# Mutating a minibinder against a YhcH/YjgK/YiaL family protein

The target is a bacterial YhcH/YjgK/YiaL family protein.

Target sequence: MAIIGNLYSIEELLKDKELTIVFSYLREAAKIGSEIHQRIFSLPIGSFERVQLTEDIFALEQVYNTKNRDECFIESHLKYIDFQLQLSGEEQMETIDKNFLTVKNKYDKDKDLIIYEANDDMSKIVMKQNSLSIYFPEDAHMGLPRYNGIESLIYKTVVKLPIEQY

Starting binder sequence: QRKSPLLRLLDFMIDLSSWPEVEKFARAWGKSGNRDAREFVERFIAVVRENGLAKVDFSADDLSDDEASRALQSFGHRWFISQ

Co-folded model of the target and the binder:
Amino acid sequence: MAIIGNLYSIEELLKDKELTIVFSYLREAAKIGSEIHQRIFSLPIGSFERVQLTEDIFALEQVYNTKNRDECFIESHLKYIDFQLQLSGEEQMETIDKNFLTVKNKYDKDKDLIIYEANDDMSKIVMKQNSLSIYFPEDAHMGLPRYNGIESLIYKTVVKLPIEQY
Amino acid sequence: QRKSPLLRLLDFMIDLSSWPEVEKFARAWGKSGNRDAREFVERFIAVVRENGLAKVDFSADDLSDDEASRALQSFGHRWFISQ
Repeated sequence: MAIIGNLYSIEELLKDKELTIVFSYLREAAKIGSEIHQRIFSLPIGSFERVQLTEDIFALEQVYNTKNRDECFIESHLKYIDFQLQLSGEEQMETIDKNFLTVKNKYDKDKDLIIYEANDDMSKIVMKQNSLSIYFPEDAHMGLPRYNGIESLIYKTVVKLPIEQY
Repeated sequence: QRKSPLLRLLDFMIDLSSWPEVEKFARAWGKSGNRDAREFVERFIAVVRENGLAKVDFSADDLSDDEASRALQSFGHRWFISQ
């Protein structure tokens, strides 16, 4: 079940989990003036850069413009939990339990990816600076849609945590 | 109703992602550091058409510069997230 809120509130909520590496990275990414923050904000538009945090945990540092909803895909993952931190810009994420959806493309193990048929009846979440969303394998989600129909430049990082480490 | 060239291109990125010819192109494109969106669309279409991976009855000229930019960004999202 997805966890959505402010970065610092969610860190407190999950303080009893062994997530120190994940939240240490996310806090540094959010900290203006840090090396990580400067690195992400120096990326060109269209960048999706892999950064290894441990042998098993990595991040995808991203810069993109939000898209029309019909250009977006509904997806889920089986191997990794997504920790999506919004650093700048406004985006309307959408999510619903995958059991409400119809699979379009079956699980691709090399990409850790399931794609679902289009669906209009999803929960809509406004993501802004310091918004964190956590998507588990049951949480189908759509990224990149415009908020209020307005294109926005997004600076984001997504930590991929193996589900067995949660 | 028939999908626009952009939407059909986005479907190709998903439906053809496991084909060796597409993986080879994606790897080479990523290594090149090239960010020219129009060149990306031209070369991706060529990979699909020349290898017979799908029917392509449109060209890169049928996409605006903005649509080409959106295609390149979607490709980046698709291929770099799954690495």

All structures and effects on binding here are computed estimates, not measurements.

## Leucine 10 to glutamate and glutamine 73 to serine

Binder Leu10 lies in helix 1 and Gln73 in helix 4. Their contacts are unknown, since the starting design cannot be placed reliably on the target. If both mutations are applied, binding is predicted to go down. The new design's placement is also uncertain, so no contact explains the loss. The starting design remains the incumbent, the best so far.

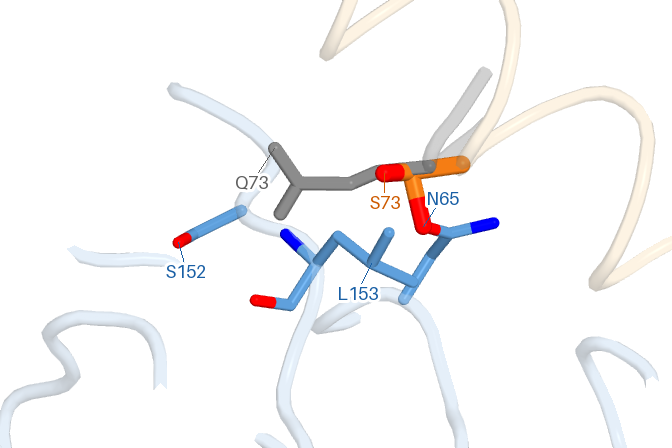
Glutamine 73 to serine, with the old binder overlaid on the new pose, the old side chain gray, the new one orange, and target Asn65, Ser152 and Leu153 blue. Throughout, dashed lines are the polar contacts of just the one model drawn; the description keeps to bonds found in a majority of the models.

## Arginine 78 to leucine

Binder Arg78, in helix 4, likewise has no assignable partner. In the computational screen, leucine here is predicted to strengthen binding. The binder now takes a defined position, with Leu78 against target Phe73. An aromatic ring plausibly accepts this compact hydrocarbon more readily than a charged group that is costly to remove from water. This design becomes the incumbent.

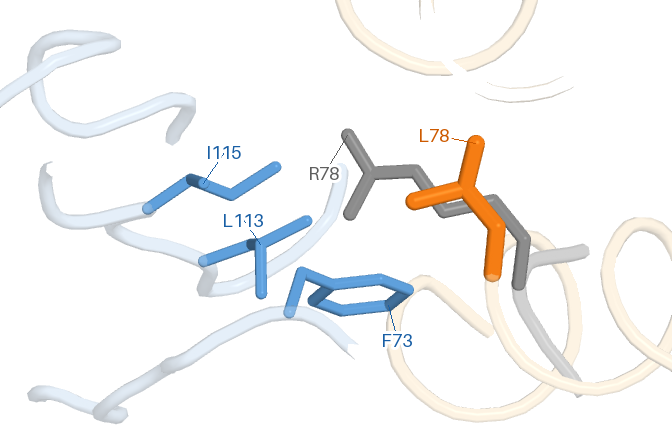
Arginine 78 to leucine, with target Phe73, Leu113 and Ile115.

## Glycine 76 to valine

Binder Gly76, in helix 4, only grazes target Phe48. Taken alone, the valine variant is expected to bind far less tightly than the incumbent. It has no dependable placement and is dropped. The branched side chain may be hard to accommodate in this sequence, though no contacts confirm that.

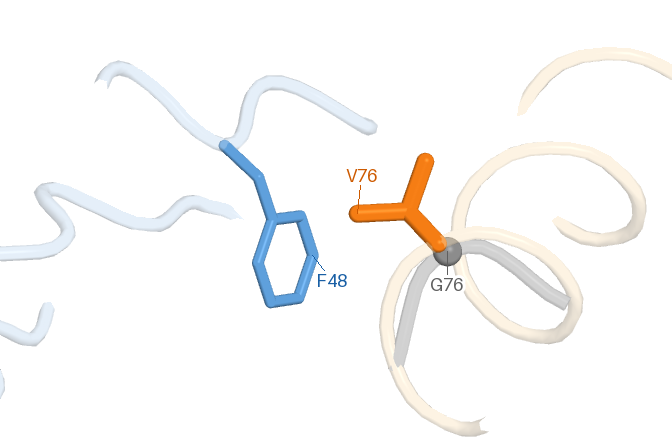
Glycine 76 to valine, with target Phe48.

## Histidine 77 to glutamine and isoleucine 81 to serine

In binder helix 4, His77 touches target Phe48, Phe73 and Leu144 and hydrogen-bonds to Glu75, while Ile81 rests on target Phe73 and Leu113. The predicted verdict on this pair is poorer binding, so the incumbent stays.

Gln77 keeps the packing but loses the hydrogen bond, and Ser81 makes only glancing contacts. Either loss could be responsible, and a new contact between binder Arg70 and target Lys67 apparently cannot compensate.

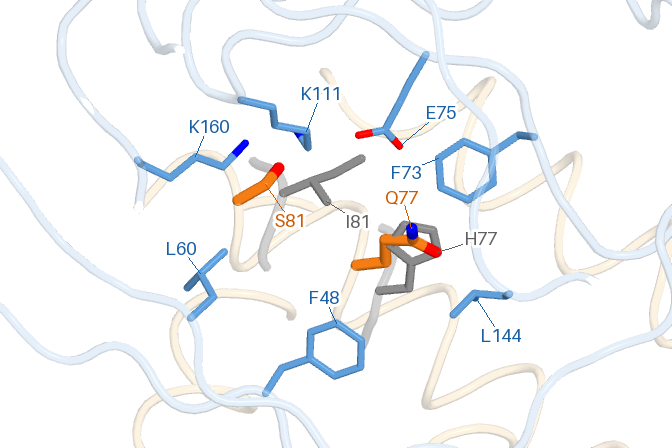
Histidine 77 to glutamine and isoleucine 81 to serine, with target residues including Phe48, Leu60, Phe73 and Glu75.

## Leucine 7 to histidine, histidine 77 to lysine and serine 82 to glutamine

Binder Leu7, in helix 1, lies against target Asp70 and Glu71. His77 bonds to target Glu75, and loop residue Ser82 touches target Lys111. Predicted affinity after these mutations is reduced, and none is kept.

His7 hydrogen-bonds to target Asp70, Lys77 forms a salt bridge with target Glu75, and Gln82 bonds to the backbone of target Asp110. However, binder positions 77 and 81 both leave target Phe73, and binder Asp15 loses its salt bridge to target Lys104. The new polar pairs, which compete with water, probably do not repay these losses.

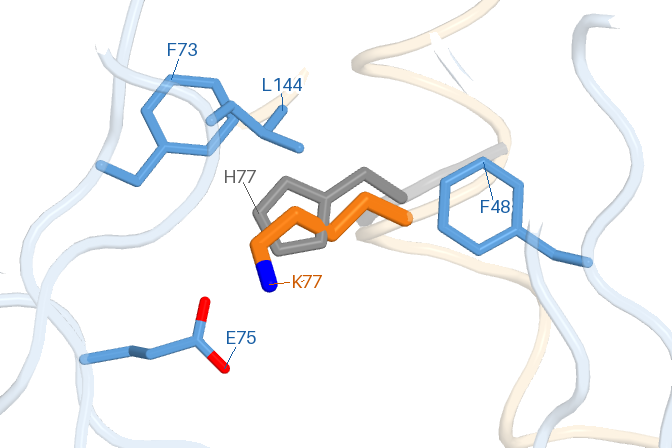
Histidine 77 to lysine, with target Phe48, Phe73, Glu75 and Leu144.

## Leucine 7 to alanine and isoleucine 14 to alanine

In binder helix 1, Leu7 touches target Asp70 and Glu71, while Ile14 meets target Phe73 and Ile115 and makes a backbone hydrogen bond to Asn105. Here the two alanines lower predicted binding sharply. The design has no reliable position and is discarded, perhaps because methyl groups cannot cover the surface that the larger side chains bury.

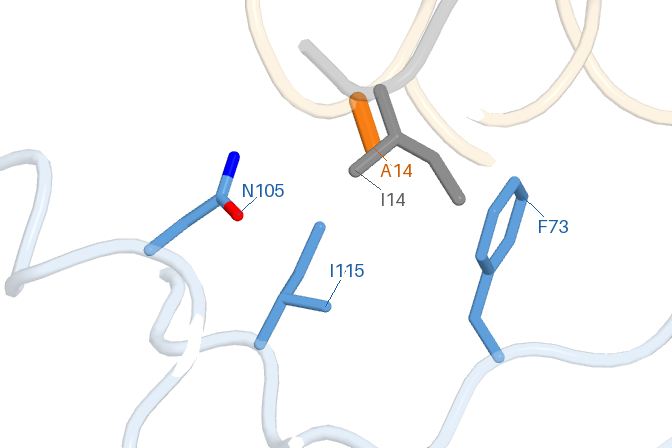
Isoleucine 14 to alanine, with target Phe73, Asn105 and Ile115.

## Tryptophan 19 to leucine and glycine 76 to valine

Binder Trp19, in a loop, has no lasting target contact, and Gly76 grazes target Phe48. If these mutations are applied together, binding is predicted to go up, and both enter the incumbent.

Val76 now rests on target Phe48, and binder Arg70 reaches target Lys67, although binder Ser17 and Ser18 lose hydrogen bonds. Valine alone fares badly, so its effect evidently depends on position 19. Leu19 has no steady target partner either, so the contacts do not explain this dependence.

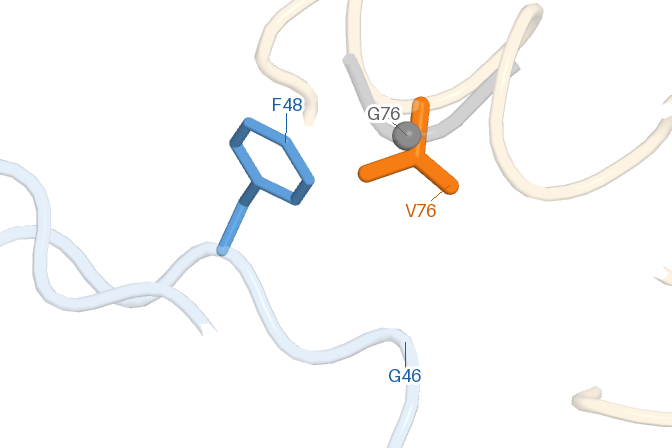
Glycine 76 to valine, with target Gly46 and Phe48.

## Isoleucine 14 to leucine and serine 74 to phenylalanine

Binder Ile14 now touches target Phe73, Lys104 and Ile115, and Ser74, in helix 4, hydrogen-bonds to target Lys67. The screen predicts that this pair weakens binding greatly, so the incumbent stands. The new design cannot be placed with confidence. Phenylalanine replaces a bonding hydroxyl with a bulky ring, and leucine branches differently from isoleucine. Either could spoil the fit.

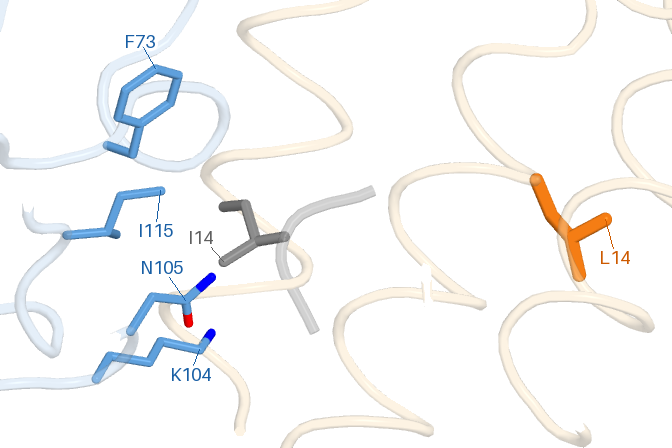
Isoleucine 14 to leucine, overlaid on the earlier design's pose, with target Phe73, Lys104, Asn105 and Ile115.

## Glutamate 23 to lysine, asparagine 51 to histidine and tryptophan 79 to phenylalanine

Binder Glu23, in helix 2, sits near the like charge of target Asp108. Asn51, in helix 3, has no steady target partner, and Trp79, in helix 4, touches target Lys111. Taken as a whole, this variant is expected to bind far more tightly than the incumbent, and it takes over.

Lys23 forms salt bridges with target Asp108 and Asp110, though it also nears the positive Lys111. Phe79 keeps the contact with target Lys111, and His51 gains none. Elsewhere, binder Ser17 bonds to target Asn105, and binder Ile81 gains target Phe48 and Gln62. Relief of charge repulsion may contribute, but no mutation can be credited separately.

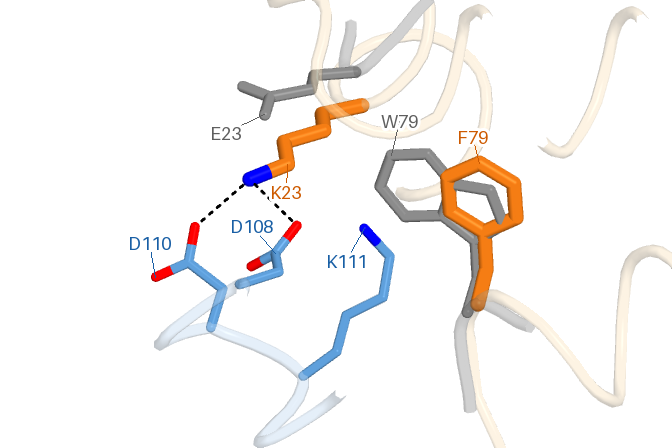
Glutamate 23 to lysine and tryptophan 79 to phenylalanine, with target Asp108, Asp110 and Lys111.

## Serine 18 to histidine and glutamine 83 to phenylalanine

Binder loop residues Ser18 and Gln83 merely brush target Asp108 and Lys160, respectively. The bottom line is poorer predicted binding, and neither mutation is kept. His18 remains marginal, Phe83 finds no lasting partner, and binder Ile81 loses target Gln62. The rings seem to add bulk without useful packing.

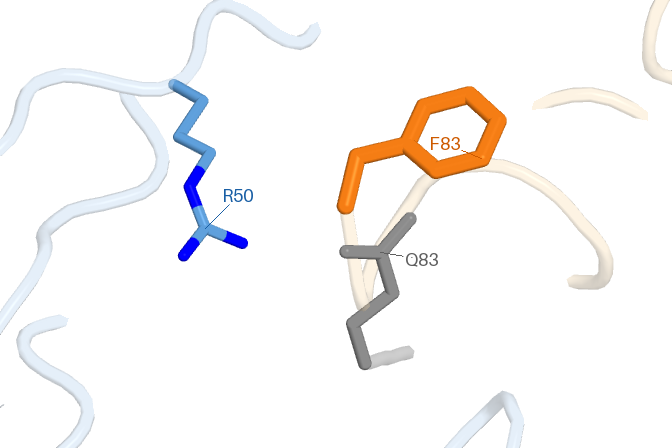
Glutamine 83 to phenylalanine, with target Arg50 and the old binder overlaid on the new pose.

## Leucine 7 to glutamine, lysine 23 to glutamate and leucine 78 to arginine

Binder Leu7 touches target Asp70 and Glu71, Lys23 pairs with target Asp108 and Asp110, and Leu78 covers target Phe73. Computed affinity after these mutations is greatly reduced, and the incumbent stays. No trustworthy pose remains. Returning an acid beside the target's aspartates and a charge beside its Phe73 are both plausible causes.

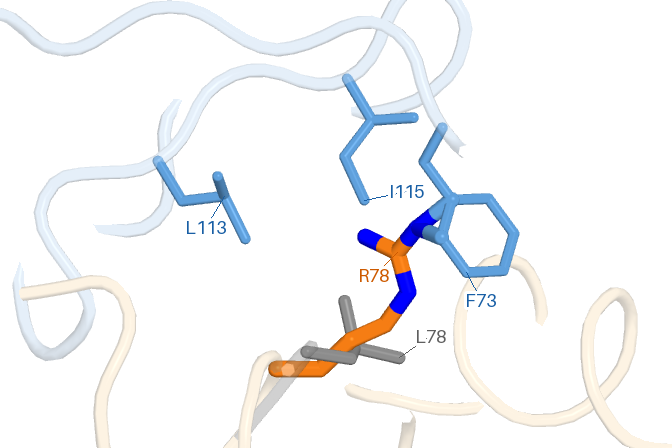
Leucine 78 to arginine, with target Phe73, Leu113 and Ile115.

## Leucine 7 to arginine, isoleucine 14 to tryptophan and leucine 78 to tryptophan

Binder Ile14 and Leu78 share target Phe73, while Leu7 lies on target Asp70 and Glu71. Here the mutations lower modelled binding steeply and are discarded.

Arg7 bonds to the backbone of target Asp70, and both tryptophans reach target Phe73. Yet Trp14 loses the isoleucine's other partners, and binder Asp15, Ser17 and Lys23 lose polar links to target Lys104, Asn105 and Asp108. The large rings may wedge the surfaces apart.

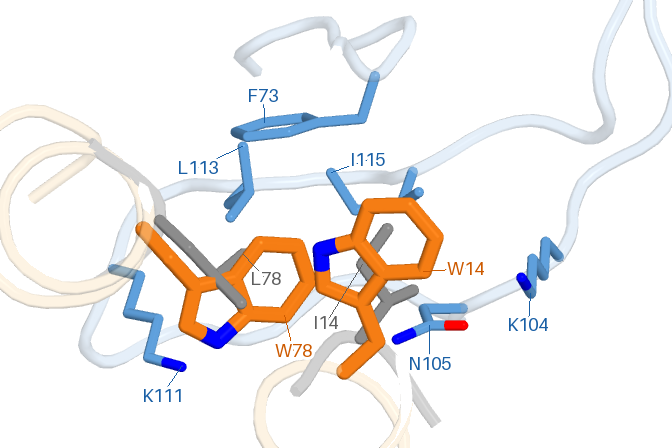
Isoleucine 14 and leucine 78 to tryptophan, with target residues including Phe73, Lys104, Asn105 and Ile115.

## Leucine 7 to glutamine

Binder Leu7, against target Asp70 and Glu71, now changes alone. If glutamine replaces it, binding is predicted to stay roughly flat, and the incumbent keeps leucine. Gln7 only skims target Asp70, so this packing appears dispensable. The large loss in the earlier design containing Gln7 therefore probably comes from Glu23, Arg78 or both.

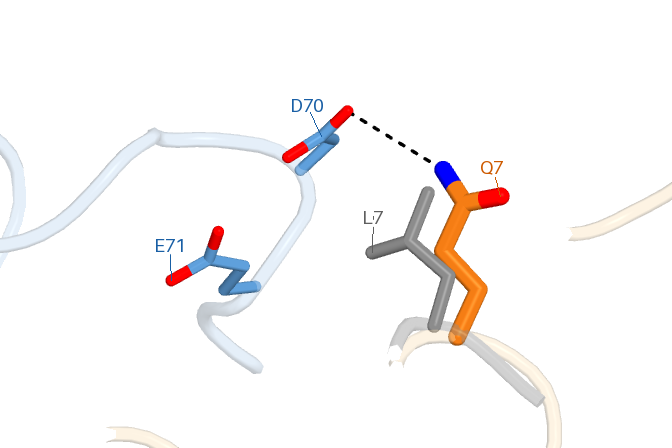
Leucine 7 to glutamine, with target Asp70 and Glu71.

## Leucine 6 to lysine, leucine 10 to lysine and isoleucine 81 to tyrosine

Binder Leu6 and Leu10, in helix 1, touch target Glu71, and Ile81 sits among target Phe48, Leu60 and Gln62. In the screen, these mutations are predicted to weaken binding severely, and none is carried forward.

Lys6 forms a salt bridge with target Glu71, Lys10 bonds to the backbone of target Asp70, and Tyr81 adds a hydrogen bond to target Gln62. Binder Phe80, however, loses target Phe48. Tyrosine may crowd its neighbour, but the contacts scarcely explain so large a loss.

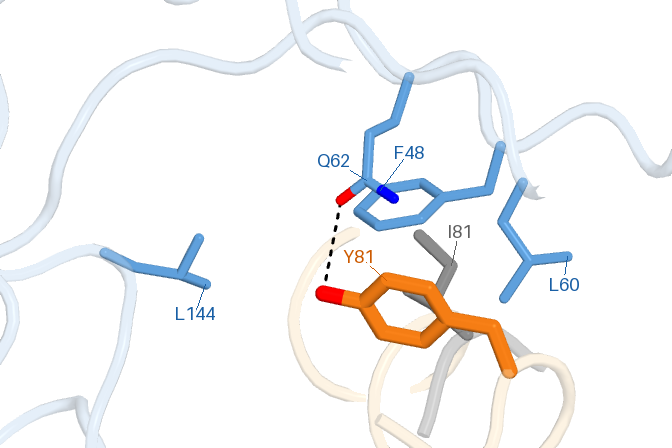
Isoleucine 81 to tyrosine, with target Phe48, Leu60, Gln62 and Leu144.

## Valine 76 to methionine

Binder Val76 rests on target Phe48. Taken alone, the methionine variant is expected to bind less tightly than the incumbent, so valine stays. Met76 touches the same ring, and its longer, more flexible chain may cost more to immobilize without gaining a partner.

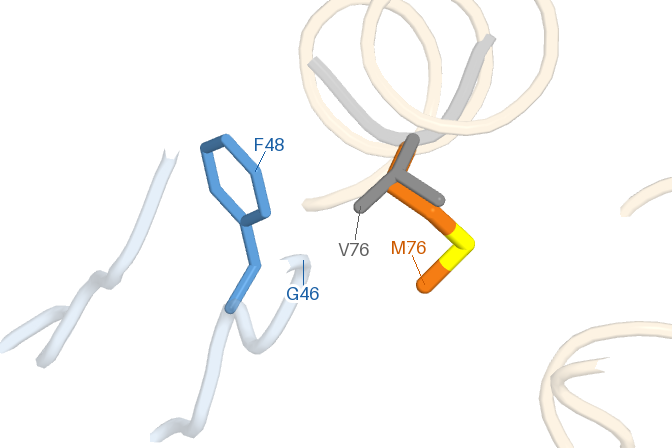
Valine 76 to methionine, with target Gly46 and Phe48.

## Lysine 23 to glycine

Binder Lys23 bridges target Asp108 and Asp110, close to target Lys111. The predicted verdict on glycine is binding essentially unaffected, and the incumbent is retained.

Gly23 has no persistent target contact, so the salt bridges seem to add little, perhaps being offset by repulsion from target Lys111. The earlier gain may instead reflect removal of the glutamate, or the accompanying mutations at positions 51 and 79.

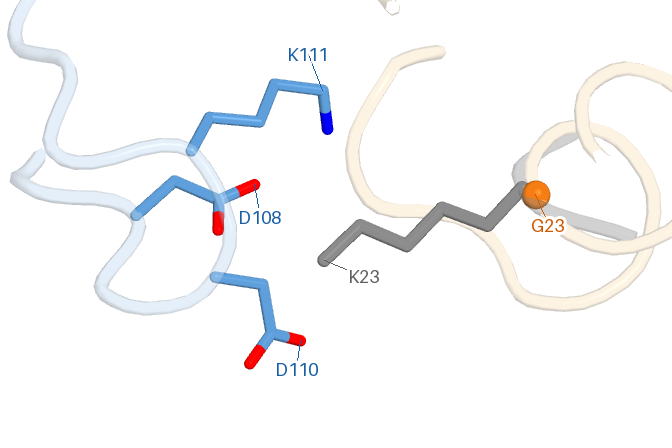
Lysine 23 to glycine, with target Asp108, Asp110 and Lys111.

## The final design and what the target favors

The best design carries Leu19, Lys23, His51, Val76, Leu78 and Phe79. It has a confidently modelled interface and is predicted to bind far better than the start.

Final sequence: QRKSPLLRLLDFMIDLSSLPEVKKFARAWGKSGNRDAREFVERFIAVVREHGLAKVDFSADDLSDDEASRALQSFVHLFFISQ

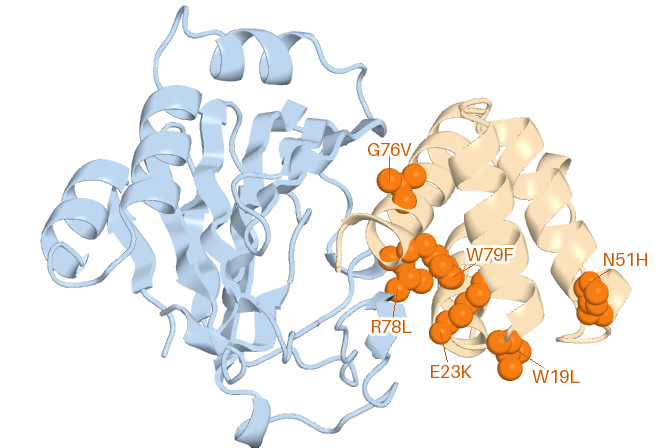
The final complex, with the target pale blue, the binder pale orange and side chains that differ from the start as orange spheres.

The predictions favor medium-sized hydrophobic side chains around target Phe73 and Phe48. Binder Leu78 has the clearest support, while the case for Ile14 and Ile81 rests on combined mutations. Valine suits position 76 better than methionine, but is favored only alongside Leu19.

Around this core, the favored designs keep hydrogen bonds from binder His77 to target Glu75 and from binder Ser74 to target Lys67, plus the salt bridge from binder Asp15 to target Lys104. Binder position 7 tolerates glutamine, and position 23 needs no positive charge, although an acid there is probably best avoided.

The predictions disfavor arginine at binder position 78, and designs that markedly shrink or enlarge the core side chains. Extra polar contacts do not appear to make up for disturbed hydrophobic packing.